A nanobody against a Dictyostelium trafficking protein

A tyrosine on the face of a helix marks the site considered here on trafficking protein particle complex subunit 2-like protein from Dictyostelium discoideum. A histidine, a cysteine and several acidic residues follow it along the helix, and a short strand lies alongside.

The target sequence is: MKKIVCVAIVGKGNNPLFIQDFSSSITDENKLKLHYIVHCSLDIIEDKPGSNKKLPSDMYLGLLYPTEDYKVYGYLTNTKIKFIIVVLDTSDIKDSDLKLFFKRLQTLFINTTSNPFYKPNSKVESKKFLQEVTNLVPSL

The starting binder, a nanobody, is: QLQLVESGGGLVQAGGSMRLSCAASGTGIIMAAGWHRQAPGKQRELVAKISRGRIDYDDSVKGRFTISRDNTKNTVYLQMNSLKVEDTAVYYCAAMARGSTFKLYWGQGTQVTVSS

Predicted starting complex, target first:
């Protein structure tokens, strides 16, 4: 039913800011696999042309890589925040839908991190943010 | 296909040190690797993982354990210092390798027993 298995947001220093699984029956082994998937994604993003340079705008990276069961997509902000989504491999998703999803996810992230009491580059632990992401996931 | 073989386990006294090795053979490029452990009756838990861009440790082992890799030997290491009885477990190597797709592989495990 849900195409998205995991949403991860990683800071400029490759520090996790948010990671949430959305699979209704995820096993402990699959949770471990998702952590490896997010970890590998950071290296793939680093290898993309221009990723180490000052970017004029945010960049949809498209498919980072496929796994046996999943496809992994990336988005890099001009401030070097990394957005990663893991979707079921059998999903048929258009790039336009993925771009829109990332832009909406980024808007949610900007809104929650613009709070004056949010410590920059720290974990996002807002229940409101988690609920907003949870409501966004089915739109894909 | 990648095969992972752990070695270096055994019996050690509390406060001691031990080095685990995970030799990888076969095809595929290791993108990330890690060590996990499972005590009797408990679920397998992450100990440490390593990729080019990041190393992560479980809080229970920070400052005592060091993960590293030697790409020339295609081997991943776990240096374990200041061992505690609570570290007793079967230790498993895992690696995410790139081929036509990315796939996670597991070794068969090596026993580490820490006696007081």
């Amino acid at each position: 039913m849900k195409k998205i298995v995991c949403v991860a947001i990683v800071g400029k220093g490759n520090n996790p800011l948010f990671i949430q699984d959305f699979s209704s029956s995820i096993t402990d082994e699959n949770k471990l696999k998702l952590h490896y998937i997010v970890h590998c994604s950071l290296d793939i993003i680093e290898d993309k042309p221009g990723s180490n340079k000052k970017l004029p705008s945010d960049m949809y990276l498209g498919l980072l890589y496929p796994t046996e069961d999943y496809k992994v997509y990336g988005y890099l902000t001009n401030t070097k925040i990394k957005f990663i989504i893991v979707v079921l491999d059998t999903s048929d998703i258009k790039d336009s839908d993925l771009k829109l999803f990332f832009k909406r996810l980024q808007t949610l992230f900007i809104n929650t991190t613009s709070n004056p009491f949010y410590k920059p580059n720290s974990k996002v632990e807002s229940k409101k943010f988690l609920q907003e992401v949870t409501n966004l996931v089915p739109s894909l | 296909q990648l095969q992972l073989v752990e070695s270096g386990g055994g019996l050690v006294q509390a406060g001691g040190s031990m080095r685990l090795s995970c030799a990888a053979s076969g095809t595929g490029i290791i993108m990330a690797a890690g060590w996990h452990r499972q005590a009797p009756g408990k679920q397998r838990e992450l100990v440490a993982k390593i990729s080019r861009g990041r190393i992560d440790y479980d809080d229970s082992v920070k400052g005592r354990f060091t993960i590293s890799r030697d790409n020339t030997k295609n081997t991943v290491y776990l240096q374990m210092n200041s061992l505690k009885v609570e570290d007793t477990a079967v230790y498993y190597c895992a690696a995410m390798a790139r081929g036509s797709t990315f796939k996670l592989y597991w070794g068969q495990g090596t026993q580490v027993t820490v006696s007081s």

Residues are numbered sequentially along each chain, without an antibody numbering scheme. The tyrosine is the target's Tyr36, and the binder meets it with its framework and all three complementarity-determining regions (CDRs). CDR2 also covers target His39 and Asp43, while CDR3 reaches from target Cys40 across to the segment from Tyr65 to Glu68.

Each variant is built on and compared with the working design, the best found up to that point. All structures and all effects on binding, whether gains, losses or no change, are computed rather than measured.

The first variant, M31Y/S51L/D56S, is predicted to weaken binding greatly. In the starting design, CDR2 Ser51 hydrogen-bonds to target His39 and Asp43, whereas CDR1 Met31 and CDR2 Asp56 only graze the helix. Leucine cannot make the serine's side-chain bonds, which may contribute, but the variant has no reliable modelled placement from which to judge.

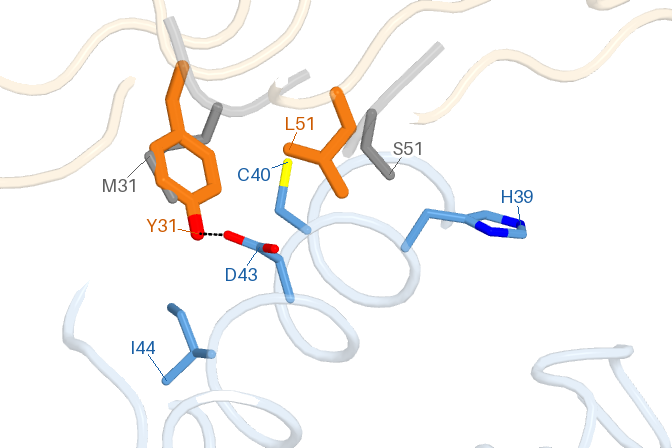
S51L and M31Y are shown with target His39, Cys40, Asp43 and Ile44, with old side chains in gray, new ones in orange and target residues in blue. Only one of the repeated predictions is pictured each time, with dashes for its possible hydrogen bonds; some don't hold up in repeat predictions, and the text doesn't count them.

With A32V/A33M/R54I, predicted binding is essentially unchanged. In CDR1, Val32 rests against target Tyr36, His39 and Cys40, where alanine made little contact, while Met33 remains marginal. In CDR2, Ile54 gives up the arginine's hydrogen bond to the backbone of target Asn14 and its contact with Pro16, lying instead against Asn14, His39 and Leu42. Gains and losses may cancel, and the starting design is retained.

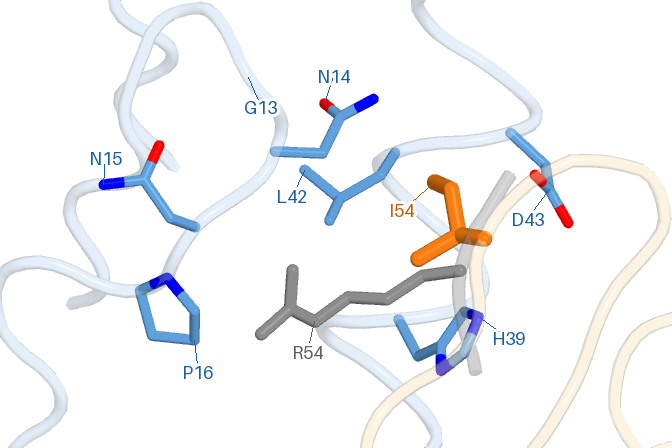
R54I is shown among target Asn14, Pro16, His39 and Leu42.

M31Y alone is predicted to weaken binding. The new CDR1 ring reaches target Ile44, but the binder's Phe102 loses its own contact with that residue, and its Ser51 loses the hydrogen bond to target Asp43. The tyrosine seems to gain its place at the expense of existing interactions, and it is not kept.

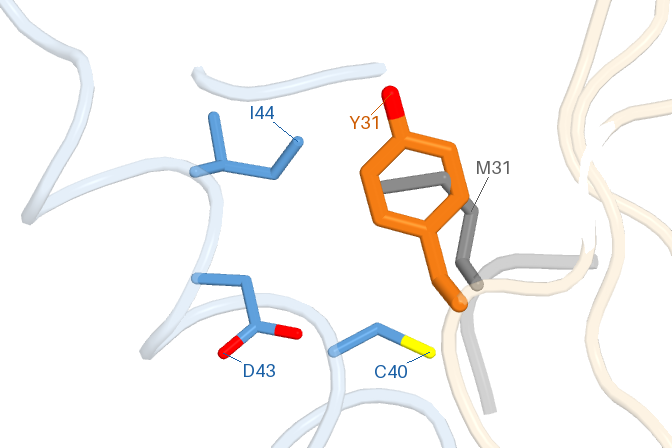
M31Y is shown beside target Cys40, Asp43 and Ile44.

For K103Y, in CDR3, predicted binding is weaker. Both side chains lie against target Glu68, but only lysine offers a positive charge to that acidic neighbour, a plausible reason to prefer it. Farther away, binder Ser51 loses its hold on target His39. Lys103 stays in the working design.

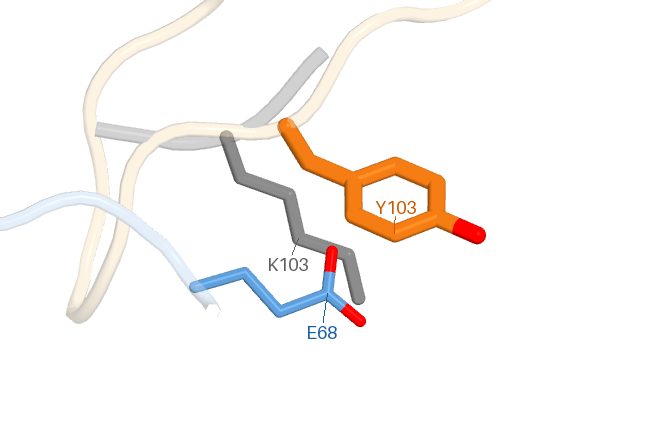
K103Y is shown next to target Glu68.

The combination I55Y/A94L/T101Y is also predicted to weaken binding. CDR2 position 55 makes no consistent contact before or after, and CDR3 Tyr101 meets target Pro66 and Thr67 just as threonine did. Leu94, at the base of CDR3, adds contact with target Leu32 and Tyr36, but that tyrosine loses its hydrogen bond to the backbone of binder Gly34 and its packing with binder His36. Crowding is one possible cause, although the substitutions cannot be judged separately. None is retained.

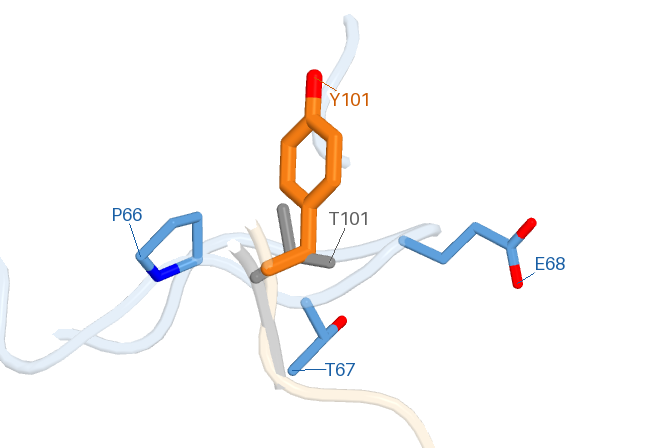
T101Y is shown with target Pro66, Thr67 and Glu68.

G53R/T101V is predicted to strengthen binding slightly. Gly53 in CDR2 offered only a backbone hydrogen bond to target Asp43, whereas arginine lies along Asp43 and Glu46 and forms salt bridges with Glu46 and Asp47. In CDR3, valine replaces the threonine's hydroxyl with a methyl group, keeps its contacts and adds target Glu68. A positive charge suits the acidic end of the helix, but either substitution could account for the gain. Both enter the working design.

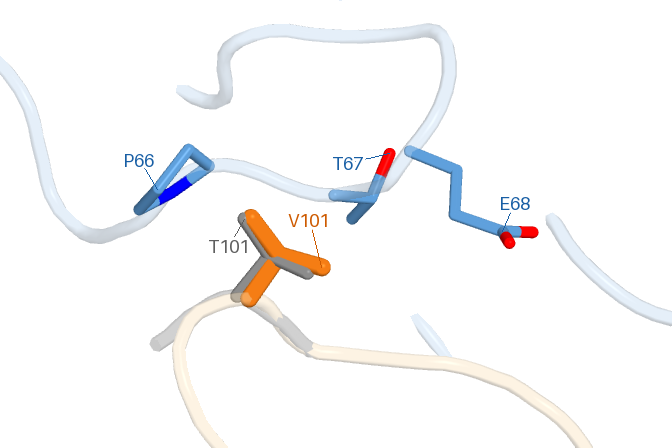
T101V is shown against target Pro66, Thr67 and Glu68.

R53K/R54I leaves predicted binding about where it was. Binder Lys53 keeps the salt bridge to target Glu46 but not the one to Asp47, and binder Ile54 again exchanges a hydrogen bond to target Asn14 for nonpolar contact with Leu42. This part of CDR2 appears to tolerate some variation. The working design keeps both arginines.

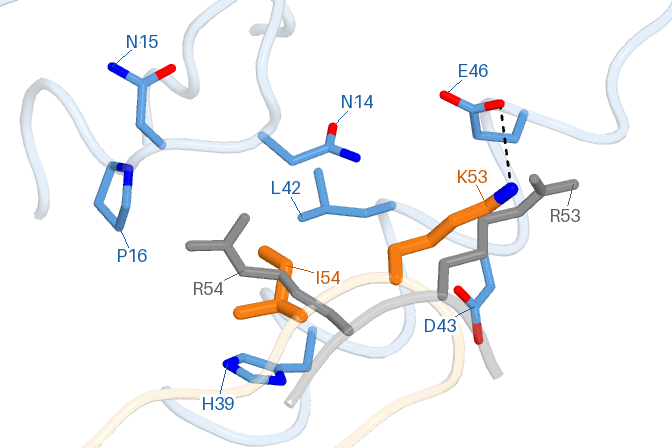
R53K and R54I are shown with target Asn14, His39, Leu42, Asp43 and Glu46.

With M96F, predicted binding is slightly stronger. The CDR3 methionine already touches target Tyr36, Ile37 and Cys40, and phenylalanine preserves these contacts while extending to Tyr65. Binder Met31 also settles against target Cys40. The broad, rigid ring probably fills the nonpolar space between helix and strand more completely. Because it is the only substitution, the gain can be assigned to it, and it is carried forward.

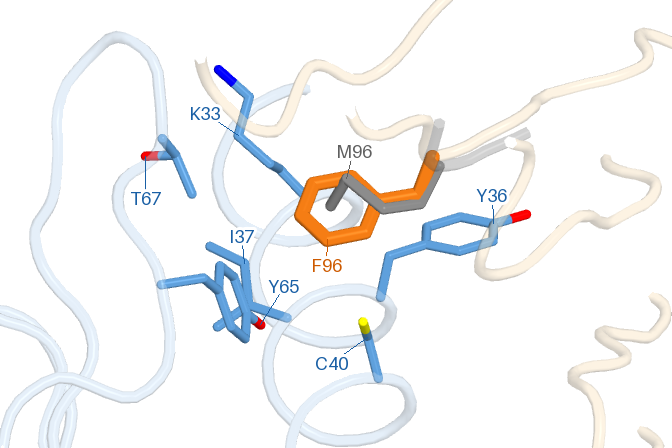
M96F is shown among target Tyr36, Ile37, Cys40 and Tyr65.

A33L/I50S is predicted to weaken binding. Before and after, CDR1 position 33 only brushes target Tyr36 and CDR2 position 50 only brushes target His39, so their direct contacts do not explain the result. Binder Gly34 and Ala94 both lose interactions with target Tyr36, which suggests an indirect shift in how the loops sit. The variant is set aside.

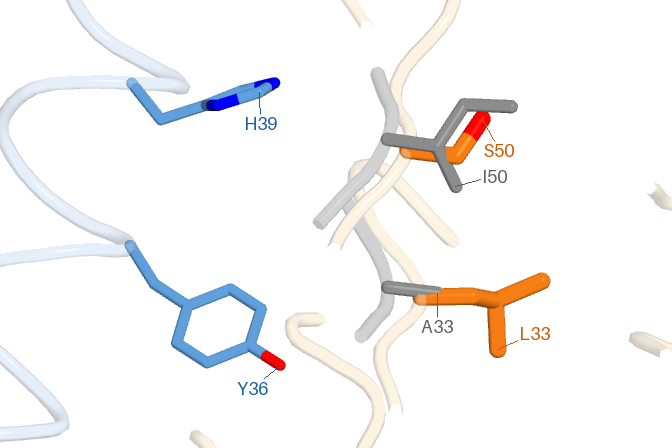
A33L and I50S are shown near target Tyr36 and His39.

V101T/F102P, in CDR3, gives weaker predicted binding. Binder Phe102 spans target Cys40, Ile44, Tyr65 and Thr67, and its backbone hydrogen-bonds to that of target Pro66. Proline, which is compact and lacks an amide hydrogen, keeps only the Tyr65 and Thr67 contacts. Binder Thr101 no longer reaches target Pro66, and binder Lys103 loses a salt bridge to target Glu68. The loop appears to fit less closely, and neither substitution is adopted.

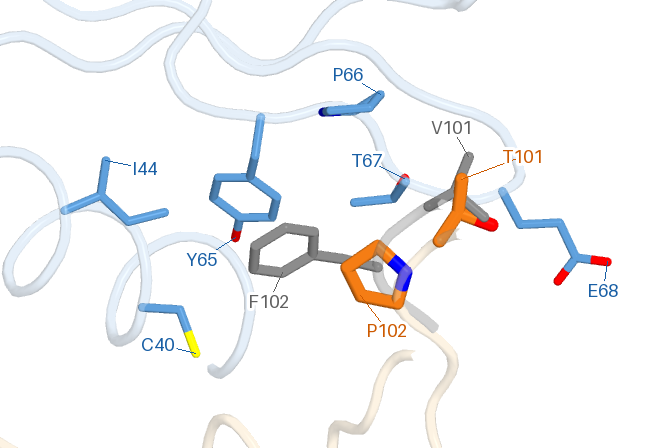
V101T and F102P are shown with target Cys40, Ile44 and Tyr65 through Glu68.

F102L by itself is predicted to weaken binding greatly. Leucine retains the contacts with target Tyr65 and Thr67 and the backbone bond to Pro66, and even adds a backbone bond to Glu68. Like proline, however, it does not reach target Cys40 or Ile44. The inference is that being hydrophobic is not enough here, and that the side chain must bridge strand and helix. The binder keeps Phe102.

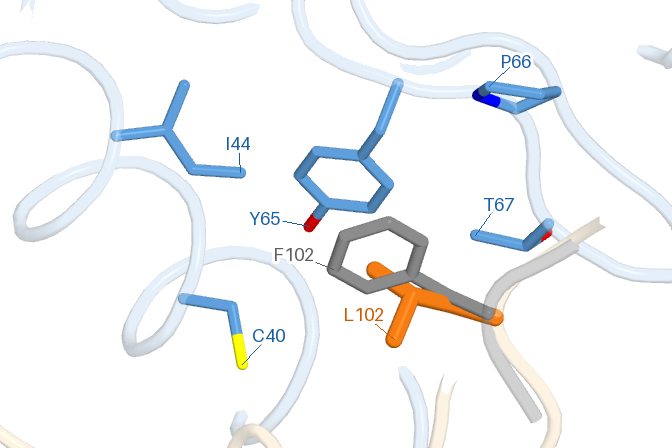
F102L is shown among target Cys40, Ile44, Tyr65, Pro66 and Thr67.

I30P/A32V/R54I is predicted to strengthen binding. Binder Val32 extends the alanine's contact with target Tyr36 to His39 and Cys40. Binder Ile54 keeps its backbone bond to target His39 and adds contact with Asn14 and Leu42. Pro30, like the isoleucine it replaces, makes no lasting contact, though it may stiffen CDR1. A32V and R54I were neutral earlier in the company of A33M, so the difference could come from the proline, the absence of Met33 or the substitutions adopted since. All three join the working design.

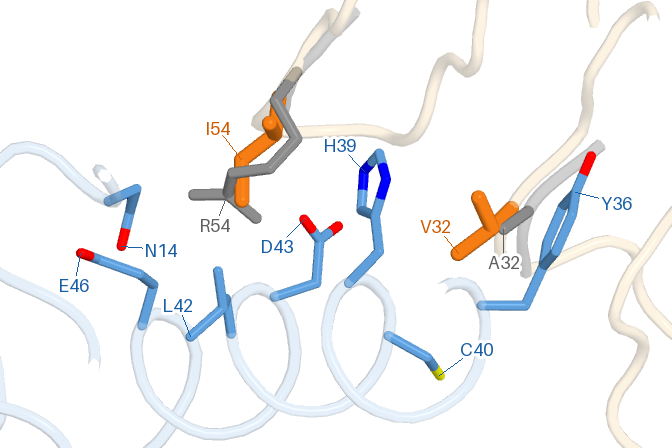
A32V and R54I are shown with target Asn14, Tyr36, His39, Cys40 and Leu42.

For V32A/S100P/V101T, predicted binding is much weaker. Returning binder position 32 to alanine removes its contacts with target His39 and Cys40, and returning position 101 to threonine removes that with target Glu68. Binder Pro100 scarcely meets target Pro66, as was true of serine, but may restrict the shape of CDR3. The result is consistent with useful packing by the valines without proving it, and the working design stands.

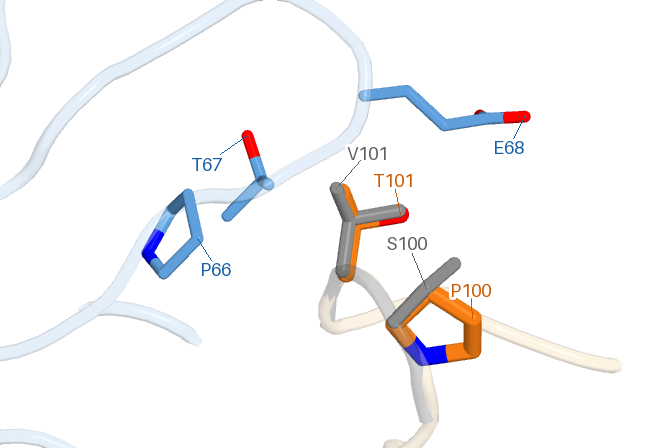
S100P and V101T are shown beside target Pro66, Thr67 and Glu68.

R52H/K103L/L104E brings a large loss in predicted binding. In CDR2, His52 lacks the arginine's salt bridge to target Asp47, and in CDR3, Leu103 lacks the lysine's bridge to target Glu68. Binder Glu104 gives up the leucine's contact with target Tyr36 and places a negative charge near target Glu29. Each substitution makes the binder less positive against an acidic surface, which probably explains much of their joint effect. All are discarded.

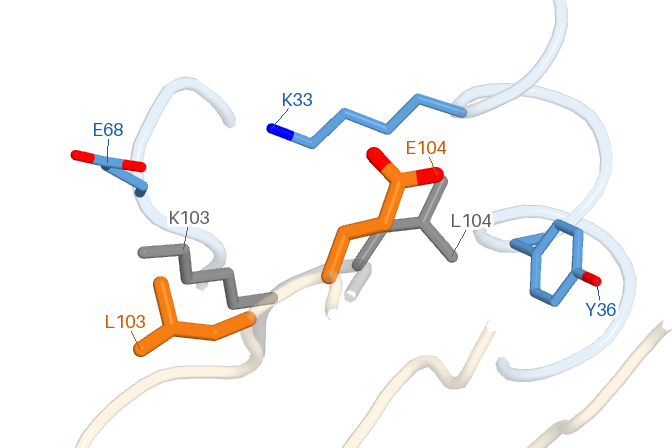
K103L and L104E are shown with target Lys33, Tyr36 and Glu68.

M31Y/G34Y/A94W is predicted to weaken binding severely. In the working design, Met31 rests on target Cys40, while binder Gly34 and Ala94 lightly touch target Tyr36. The variant cannot be placed on the target with confidence, so its contacts are unknown. M31Y was already unfavorable alone, and large rings replacing glycine and alanine may simply not fit. The working design is unchanged.

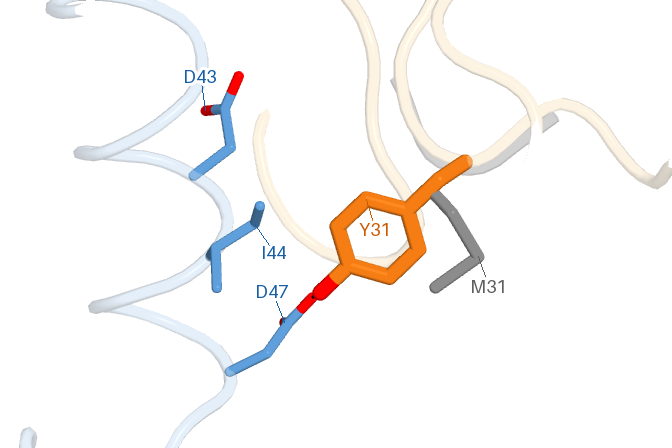
M31Y is shown near target Asp43, Ile44 and Asp47, with the old binder superimposed on the new pose.

With I50Y/A94Y, predicted binding is weaker. Binder Tyr50 remains at the fringe of target His39. Binder Tyr94 presses against target Leu32 and Tyr36, but framework Trp106 loses contact with that leucine and framework Gln43 loses its hydrogen bond to target Asp28. As in the variant containing A94L, added bulk may displace the framework, although position 94 is never changed alone. This pair is not kept.

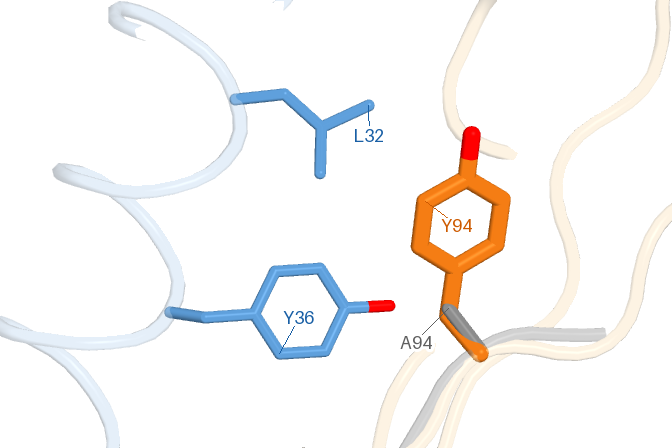
A94Y is shown against target Leu32 and Tyr36.

V101I/F102L is predicted to weaken binding greatly. Binder Leu102 again misses target Cys40 and Ile44, and its backbone now bonds to target Glu68 instead of Pro66. Binder Ile101 also loses the valine's contact with that proline. The outcome agrees with that of F102L alone, so it says little about isoleucine, and neither substitution is retained.

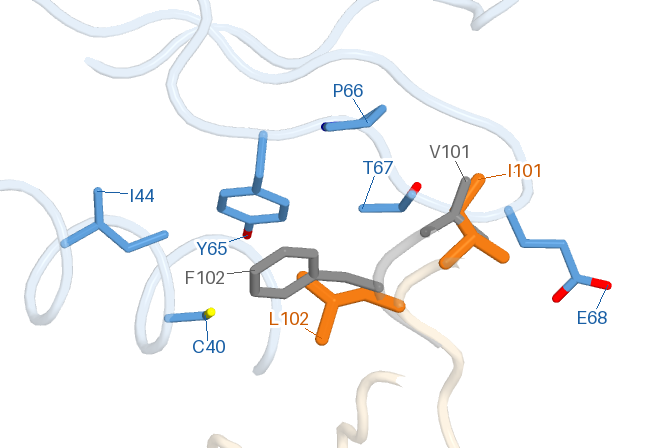
V101I and F102L are shown with target Cys40, Ile44 and Tyr65 through Glu68.

The best design overall carries I30P/A32V/G53R/R54I/M96F/T101V. Its predicted binding is much stronger than that of the starting design, and its interface is modelled with confidence.

Its sequence is: QLQLVESGGGLVQAGGSMRLSCAASGTGIPMVAGWHRQAPGKQRELVAKISRRIIDYDDSVKGRFTISRDNTKNTVYLQMNSLKVEDTAVYYCAAFARGSVFKLYWGQGTQVTVSS

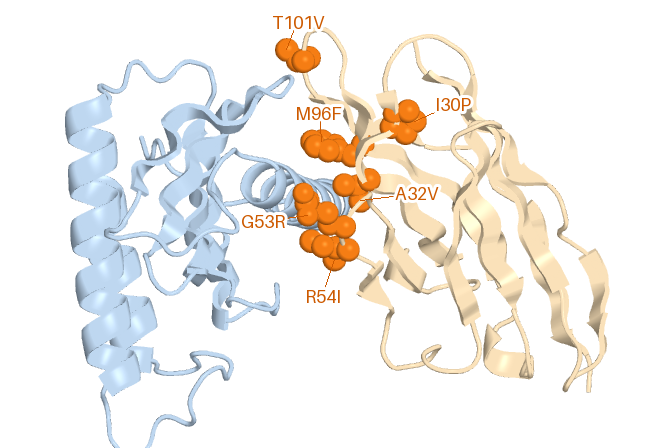
The whole final complex is shown with the target in pale blue, the binder in pale orange and the side chains that differ from the start as orange spheres.

The predictions favor a binder that fills the nonpolar surface between the target's helix and strand with aromatic rings. The clearest evidence is for binder Phe102, which joins target Cys40 and Ile44 to Tyr65, with a smaller benefit from binder Phe96 beside target Tyr36. Around these, the favored binder has aliphatic side chains at Val32, Ile54, Val101 and Leu104, and proline at position 30, although all of these are assessed only in combinations.

The predictions also favor positive charge opposite the acidic residues, with binder Arg52 and Arg53 facing target Asp47 and its neighbours, and binder Lys103 facing target Glu68. A small hydroxyl side chain, binder Ser51, supplies hydrogen bonds to target His39 and Asp43, while framework His36, Gln43 and Trp106 hold the helix from target Asp28 to Tyr36. On the binder, the changes to avoid are a smaller side chain at 102, tyrosine at 31 or 103 and, less certainly, bulk at 34, 51 or 94, replacement of Ile50 and an acid at 104.